# Design review: a nanobody against an archaeal SCP2 domain protein

The starting design was a 126-residue nanobody modelled against an SCP2 domain-containing protein from Archaea. The target sequence may represent just one domain, and both chains are numbered sequentially, without an antibody numbering scheme.

Target: MIMEDEAERLLMVAVEKFHARVEEDKKLKEAVEGMNKEIRIQFRDDGSWGLTLSCGRLSPPRRAEDEGDITVITDTETLKGILDEELNPIVAYVRGRIKVRGKVEDLLALKALLK

Starting design: QVQLQESGGGLVAAGGSLRLSCAASGNDLRSYRMGWYRQAPGKERELVASIGRYVSINYADSVKGRFTISRDNAKNTVYLAMASLKPEDTAVYYCAAYPRRGYNVLSEYYDGTIYWGQGTQVTVSS

Predicted starting complex, target first:
Amino acid sequence: MIMEDEAERLLMVAVEKFHARVEEDKKLKEAVEGMNKEIRIQFRDDGSWGLTLSCGRLSPPRRAEDEGDITVITDTETLKGILDEELNPIVAYVRGRIKVRGKVEDLLALKALLK
Amino acid sequence: QVQLQESGGGLVAAGGSLRLSCAASGNDLRSYRMGWYRQAPGKERELVASIGRYVSINYADSVKGRFTISRDNAKNTVYLAMASLKPEDTAVYYCAAYPRRGYNVLSEYYDGTIYWGQGTQVTVSS
């Protein structure tokens, strides 16, 4: 499949990394099995994307304009740094490079997934 | 600590192609951002291309469209495919591994020793 959008490519890598980590880590697998959440990634330098977290798996990315359950606002450069493990996602959040909206319990679950 | 060994250099006519390899030992390349640098006589060492652990690839403007960096983590090797070579590409080419940045959380930049290979000579004749 030819990916014409860099944001889509980055999100596919994020999904693949998530699935690999869930397969390695039984505690993480158990934590995400019961989650059923609509995730939105809004890129300041691109558009808005959606992912569905269900049954311990993330869907492929798709364009989405609604807020979903959890909304993450960032830019593609920040996501590259996080995916390459050169930028700590907690530091990025504290420094304002990532903004997150959602219920507190959902944000805490998201924090655990970023470990 | 990682040890890097370049190969694939040599003499090539202008317009020709070469593929440089950088084999790593002592540590897993998956942990590192990797780069190729070059140094021509009397000049400072300059970045040619870099490749992140998963997603980032960057090139110097002078080589865009002609050079391709890639990595094969299973073979613990990084490559630089060079096409449409010009005499100004003549230099010693060095492989570099950047230390992994842990979640030690206060810096957005690498802070550590870059590991260098010994270099491989590329000479492009006109």

The nanobody sat over an acidic stretch, target D84, E85 and E86, where a helix runs into a loop. Its CDR2 residues R53, Y54, V55 and S56 hydrogen-bonded to D84 through their backbone, while R53 formed a salt bridge with E85. Y54 and V55 also packed against a helical surface that included target V13 and L83.

In CDR1, R33 paired with target D84 and E86. In CDR3, Y103 lay against target N88 and Y110 against E86, and E108 paired with target R97.

The structures and binding outcomes here are all predictions, with no experimental measurements behind them. Mutation positions always refer to the binder.

## Round 1: G52A, R53L, Y54E, Y103R

With G to A at position 52, R to L at 53, Y to E at 54 and Y to R at 103, predicted binding was severely impaired. No reliable pose emerged. The mutations removed the arginine paired with target E85 and put a negative charge where Y54 had lain against D84 and E85. Both plausibly clashed with the needs of an acidic site, though neither was isolated here.

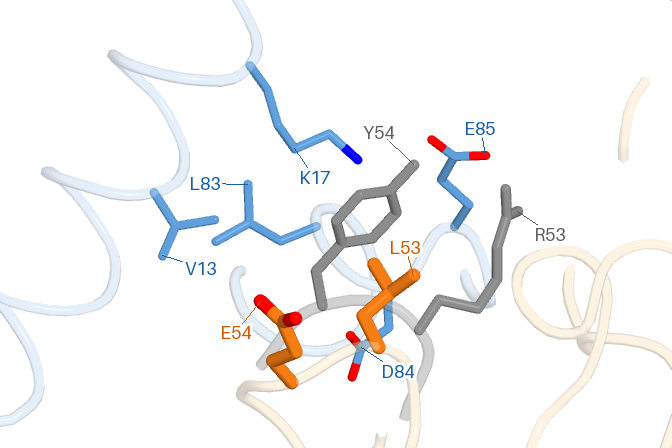
Y54E and R53L laid onto the earlier pose near target L83, D84 and E85, with old side chains gray, new ones orange and target residues blue. Dashes in these pictures mark polar contacts in a single prediction; the text goes by what most predictions agree on, which may be fewer bonds.

## Round 2: Y109R

Once Y to R at position 109 was present, the binder's predicted hold tightened. Neither side chain at this CDR3 position touched the target consistently, so the contacts did not explain the gain. The variant became the working design.

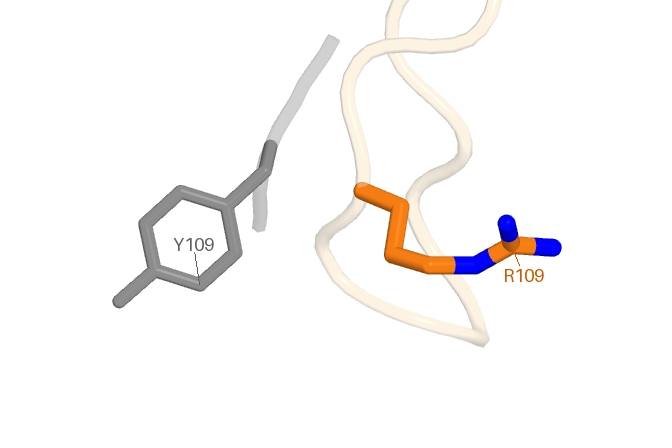
Y109R, with no target residue near enough to draw.

## Round 3: E108G

With E to G at position 108, the modelled grip was about as tight as before. In the working design, E108 had rested against target R95, whereas glycine made no lasting contact. That packing seemed dispensable, and the working design stayed unchanged.

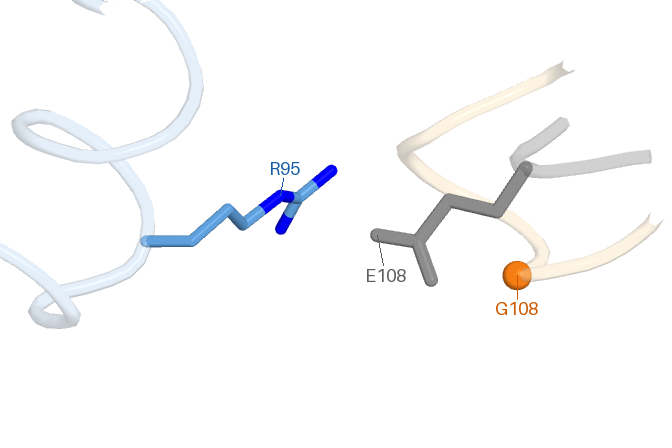
E108G beside target R95.

## Round 4: Y54N

Introduced into this binder, Y to N at position 54 was a setback for predicted binding. Asparagine kept the backbone hydrogen bond to target D84 and added one to the backbone of L83, but lost tyrosine's packing on D84 and E85. Neighboring R53 gained a hydrogen bond to the D84 backbone and lost its E85 salt bridge. The new hydrogen bonds apparently could not compensate, and the mutation was dropped.

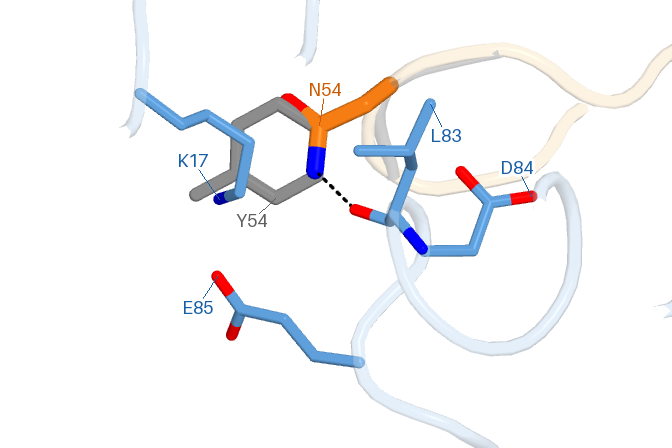
Y54N among target K17, L83, D84 and E85.

## Round 5: R53N, R100D, Y103D

The variant with R to N at position 53, R to D at 100 and Y to D at 103 had sharply impaired predicted binding. It could not be placed with confidence. R53 had paired with target E85, R100 had grazed it, and Y103 had packed against E86. Removing positive charge and adding negative charge beside these glutamates probably caused repulsion.

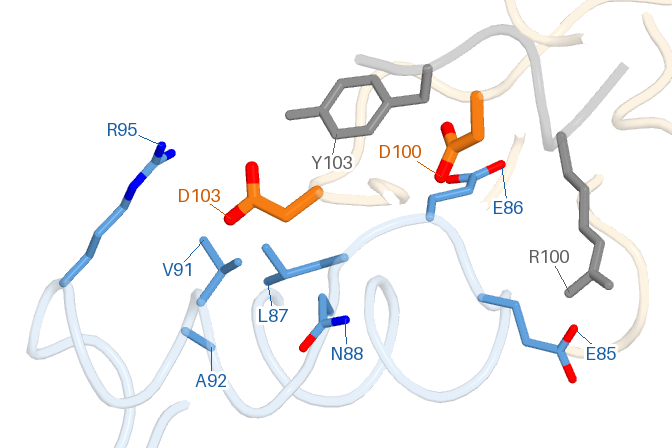
Y103D and R100D laid onto the earlier pose near target E85, E86 and N88.

## Round 6: R53L

With R to L at position 53 alone, the predicted hold loosened drastically. No dependable pose remained. Arginine had supplied a backbone hydrogen bond to target D84 and a salt bridge to E85. Leucine retains a backbone NH but has no charge, which pointed to the arginine side chain as an anchor. This mutation might by itself have accounted for round 1.

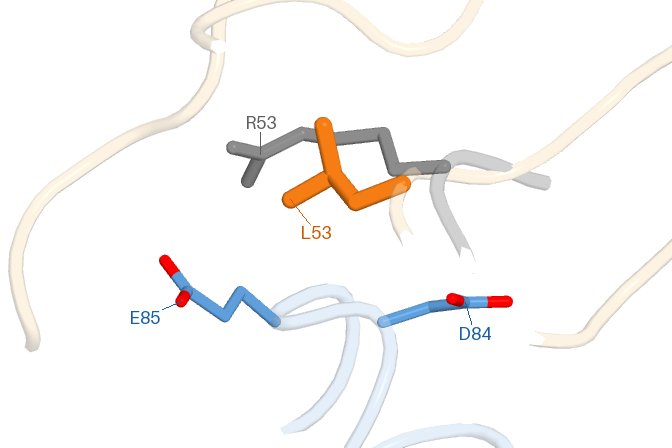
R53L beside target D84 and E85.

## Round 7: G52R, R53I, V105R

Carrying G to R at position 52, R to I at 53 and V to R at 105, the variant had a far looser predicted grip. Its placement was uncertain. Isoleucine could not replace the salt bridge to target E85, and an arginine next door, where glycine had just brushed D84, offered no rescue. Position 105 also acquired a positive charge where valine had skimmed target V91 and R95, possibly inviting repulsion.

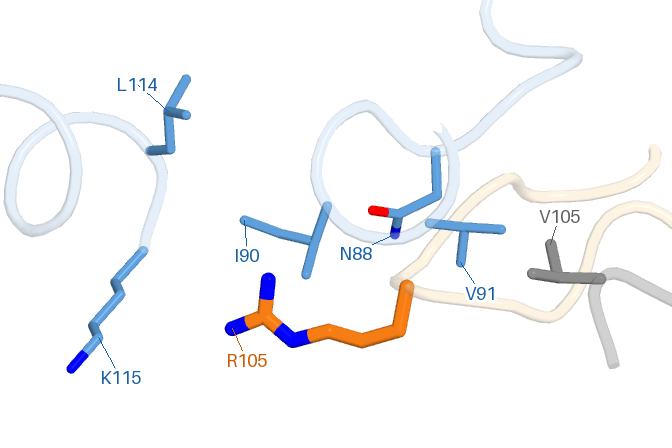
V105R laid onto the earlier pose near target N88, V91 and L114.

## Round 8: R53K, Y54F, S56K, E108A

Together, R to K at position 53, Y to F at 54, S to K at 56 and E to A at 108 were a major setback for predicted binding. The model found no convincing pose. Lysine preserved the charge at 53 but lacked arginine's branched hydrogen-bonding group, while position 56 lost the hydroxyl that had engaged target D84. Positive charge alone seemed insufficient, although the four mutations could not be separated.

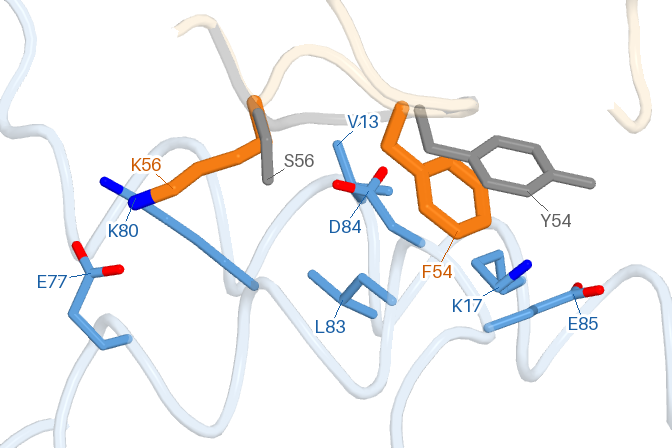
Y54F and S56K laid onto the earlier pose near target K17, K80, D84 and E85.

## Round 9: Y32S, L106D, E108G

With Y to S at position 32, L to D at 106 and E to G at 108, predicted binding improved. L106 had reached target R95 through a backbone hydrogen bond, and aspartate formed a salt bridge with it instead. G108 gave up its predecessor's packing on R95, and neither residue at 32 made steady contact.

Elsewhere, binder R101 gained a backbone-to-backbone hydrogen bond with target E85, Y110 hydrogen-bonded to E86, and R33 packed on E86. The R33–D84 and R53–E85 salt bridges disappeared, as did Y54's packing on D84. Since the glycine had been neutral alone, the new charge pair was a plausible but unproven contributor. All three mutations entered the working design.

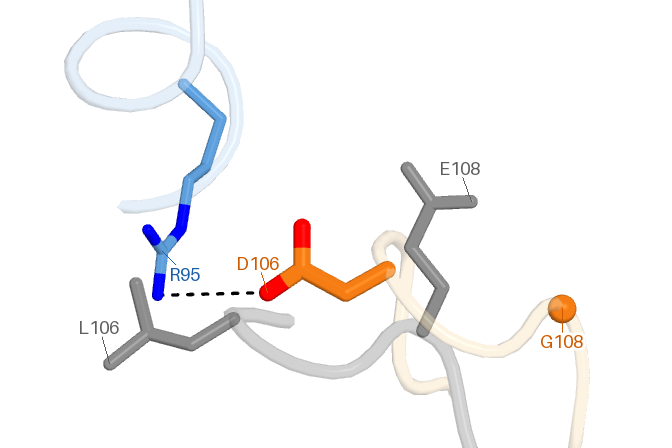
E108G and L106D beside target R95, with the old binder laid onto the new pose.

## Round 10: D28N, D106L, G108E, G112Y

Given D to N at position 28, D to L at 106, G to E at 108 and G to Y at 112, the predicted hold loosened. Positions 28 and 112 stayed clear of the target. E108 took over the salt bridge to target R95 as position 106 lost contact, but binder R100 and R101 lost their bonds to E85, and Y103 its packing on E86. Reaching R95 from 108 may have suited the rest of CDR3 less well. The set was discarded.

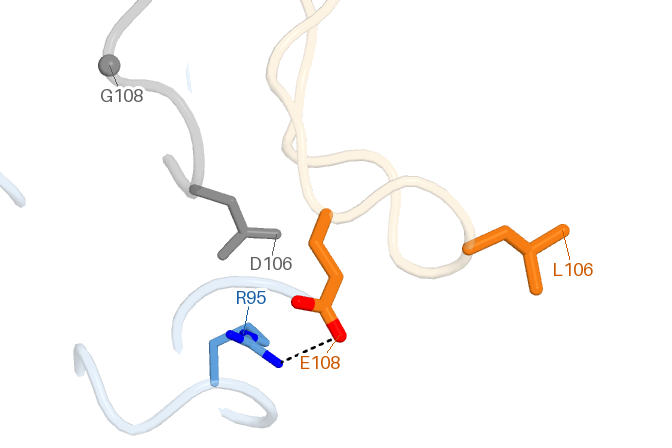
G108E and D106L beside target R95, with the old binder laid onto the new pose.

## Round 11: Y103V

The predicted grip with Y to V at position 103 was essentially no tighter or looser. Valine still packed against target E86, although the backbone hydrogen bond there was lost, along with the R101–E85 and Y110–E86 hydrogen bonds. The aromatic ring therefore seemed unnecessary. The working design kept its tyrosine.

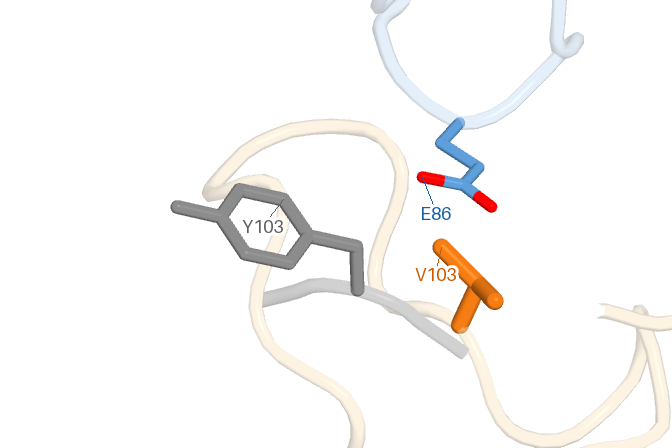
Y103V beside target E86, with the old binder laid onto the new pose.

## Round 12: R30G, S31I, G52A, Y54V

Combining R to G at position 30, S to I at 31, G to A at 52 and Y to V at 54 set predicted binding back heavily. The CDR1 positions made no regular contact before or after. A52 pressed against target D84, which glycine had only grazed, and V54 packed on L83 and D84 where tyrosine had reached K17 and E85. R53 lost its backbone hydrogen bond to D84. The added methyl at 52 may have crowded CDR2, though it was never tested alone.

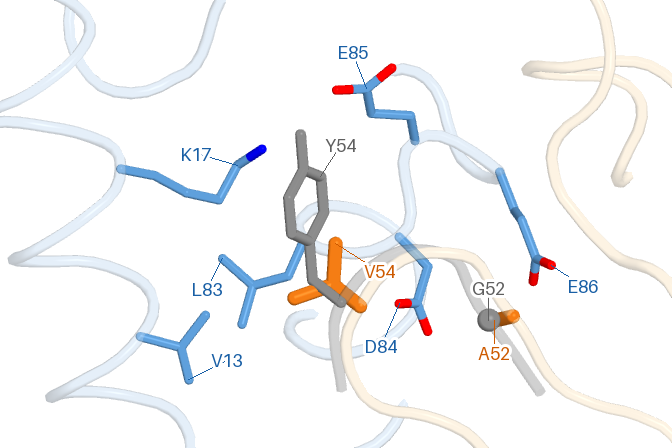
Y54V and G52A near target K17, L83, D84 and E85.

## Round 13: R53L, Y54W, S56E, G102Y

With R to L at position 53, Y to W at 54, S to E at 56 and G to Y at 102, predicted binding was greatly impaired. No credible pose was found. The set repeated the damaging leucine of round 6 and replaced a hydroxyl bonded to target D84 with a like-charged carboxylate. It therefore said little about the bulkier rings at 54 and 102.

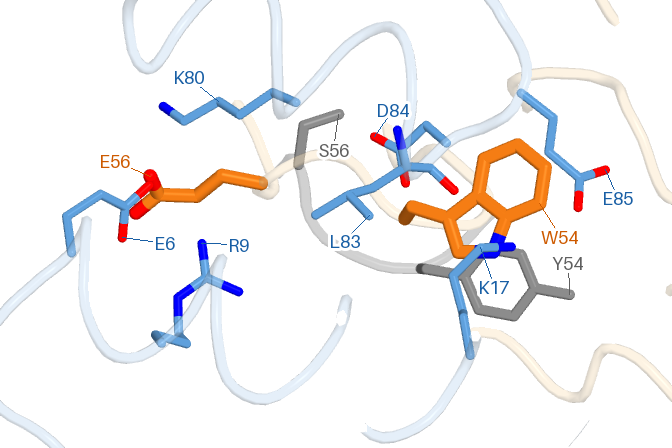
Y54W and S56E laid onto the earlier pose near target K17, K80, D84 and E85.

## Round 14: L29S, Y54L, S56T, V105L

With L to S at position 29, Y to L at 54, S to T at 56 and V to L at 105 in place, the predicted hold tightened. L54 packed against target V13, K17 and L83, where tyrosine had lain on K17 and E85, and kept the backbone bond to D84. T56 preserved serine's hydrogen bonds to D84. L105 settled against target L87 and R97, which valine had only skimmed, while position 29 remained out of contact.

Binder R53 regained its salt bridge with E85 and packed against it, though R33 lost its packing on E86. Better nonpolar contact around an intact polar core was a reasonable explanation, but no single mutation could take the credit. All four joined the working design.

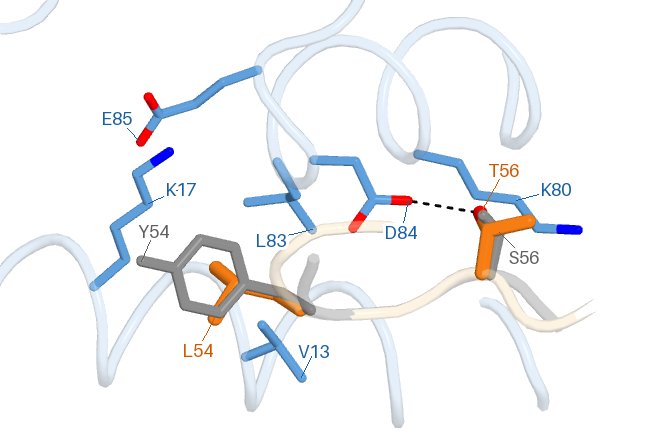
Y54L and S56T among target V13, K17, L83 and D84.

## Round 15: P99A

The variant with P to A at position 99 had a looser predicted grip. Neither residue made steady target contact, yet the interface shifted. Binder R101 lost its backbone bond to target E85 and its packing on N88, S32 left E86, and R109 approached the like-charged target R97. New contacts from Y103 to V91 and G108 to N88 apparently did not compensate. Proline's rigid ring may have held CDR3 in shape, and it was retained.

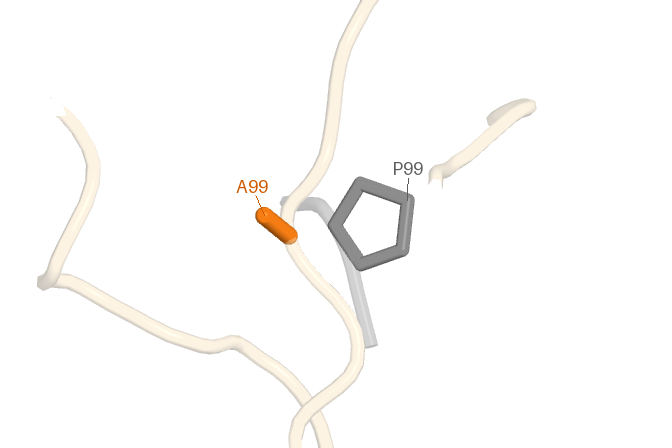
P99A with the old binder laid onto the new pose and no target residue near enough to draw.

## Round 16: R33K, G52R, G102A, L105F

As a group, R to K at position 33, G to R at 52, G to A at 102 and L to F at 105 were a large setback for predicted binding. The pose became unreliable. G52 had sat close to target D84 and E86, G102 had bonded to the E86 backbone, and L105 had packed on L87 and R97. Enlarging all three may have overcrowded the interface.

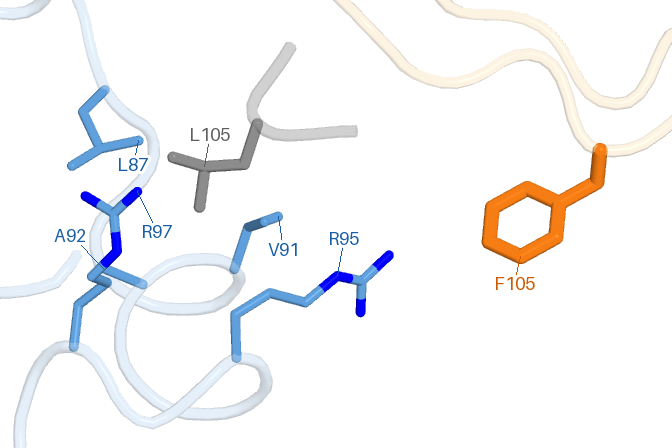
L105F laid onto the earlier pose near target L87, R95 and R97.

## Round 17: R33N, G52Y, R100H, R101K

With R to N at position 33, G to Y at 52, R to H at 100 and R to K at 101, predicted binding was badly impaired. The binder had no well-defined placement. Histidine, mostly uncharged, was unlikely to keep R100's salt bridge with target E85. R101 had lain along E85, L87, N88 and P89 and hydrogen-bonded to the L114 backbone, which lysine might not reproduce. Bulk at 52 was another suspect.

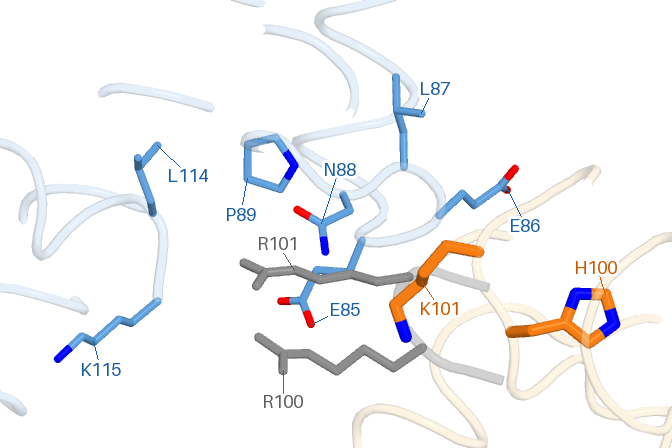
R101K and R100H laid onto the earlier pose near target E85, N88 and L114.

## Round 18: S32P, L54P, T56S, R101K

Under S to P at position 32, L to P at 54, T to S at 56 and R to K at 101, the predicted hold loosened sharply. No trustworthy pose resulted. Proline has no backbone NH, so position 54 could no longer donate a hydrogen bond to target D84. Altering S32, which had packed on E86, and R101 may have added to the loss. Serine at 56 had served in earlier working designs and was a less likely cause.

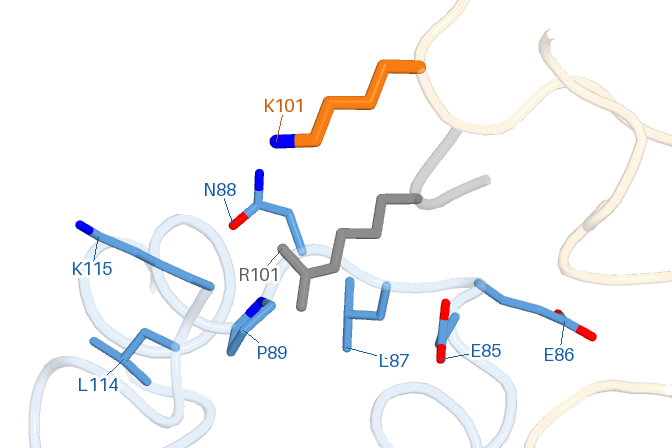
R101K laid onto the earlier pose near target E85, N88 and L114.

## The resulting design and what the target favors

The best design came from round 14 and carried the mutations of rounds 2, 9 and 14. Its predicted binding was far better than that of the starting design, with a confidently modelled interface.

Final design: QVQLQESGGGLVAAGGSLRLSCAASGNDSRSSRMGWYRQAPGKERELVASIGRLVTINYADSVKGRFTISRDNAKNTVYLAMASLKPEDTAVYYCAAYPRRGYNLDSGRYDGTIYWGQGTQVTVSS

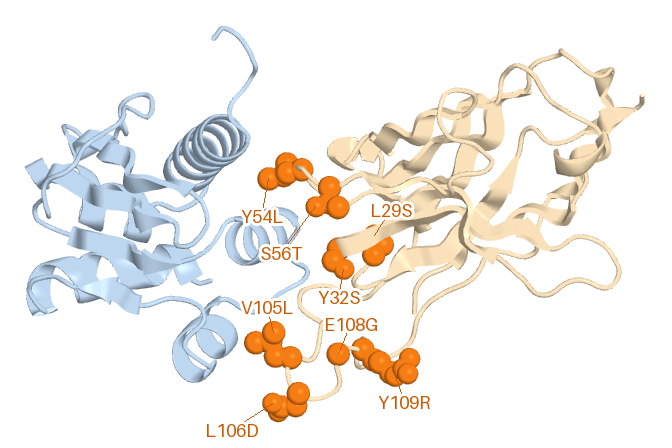
The whole final complex, target pale blue and binder pale orange, with side chains that differ from the start as orange spheres.

The predictions favored a CDR2 whose backbone, from position 53 to 56, hydrogen-bonded to target D84. Arginine at 53 had the clearest support, since replacing it with leucine alone cost the pose. Leucine at 54 and valine at 55 covered the nonpolar patch around target V13 and L83, and a small hydroxyl side chain at 56 suited D84.

Along the adjoining loop, the favored design placed R30 and R100 against target E85, with R101, G102 and Y103 bonding to the backbone of E85 and E86 and Y110 also engaging E86. Position 103 tolerated valine, while proline at 99 appeared to support CDR3 indirectly. Farther along, leucine at 105 met target L87 and R97, and aspartate at 106 paired with R95.

The predictions argued against losing R53 or P99, and against asparagine at 54. With evidence only from combined mutations, they also disfavored enlarging G52 or G102, replacing R101, putting proline at 54, and bringing acidic side chains up to target D84, E85 and E86.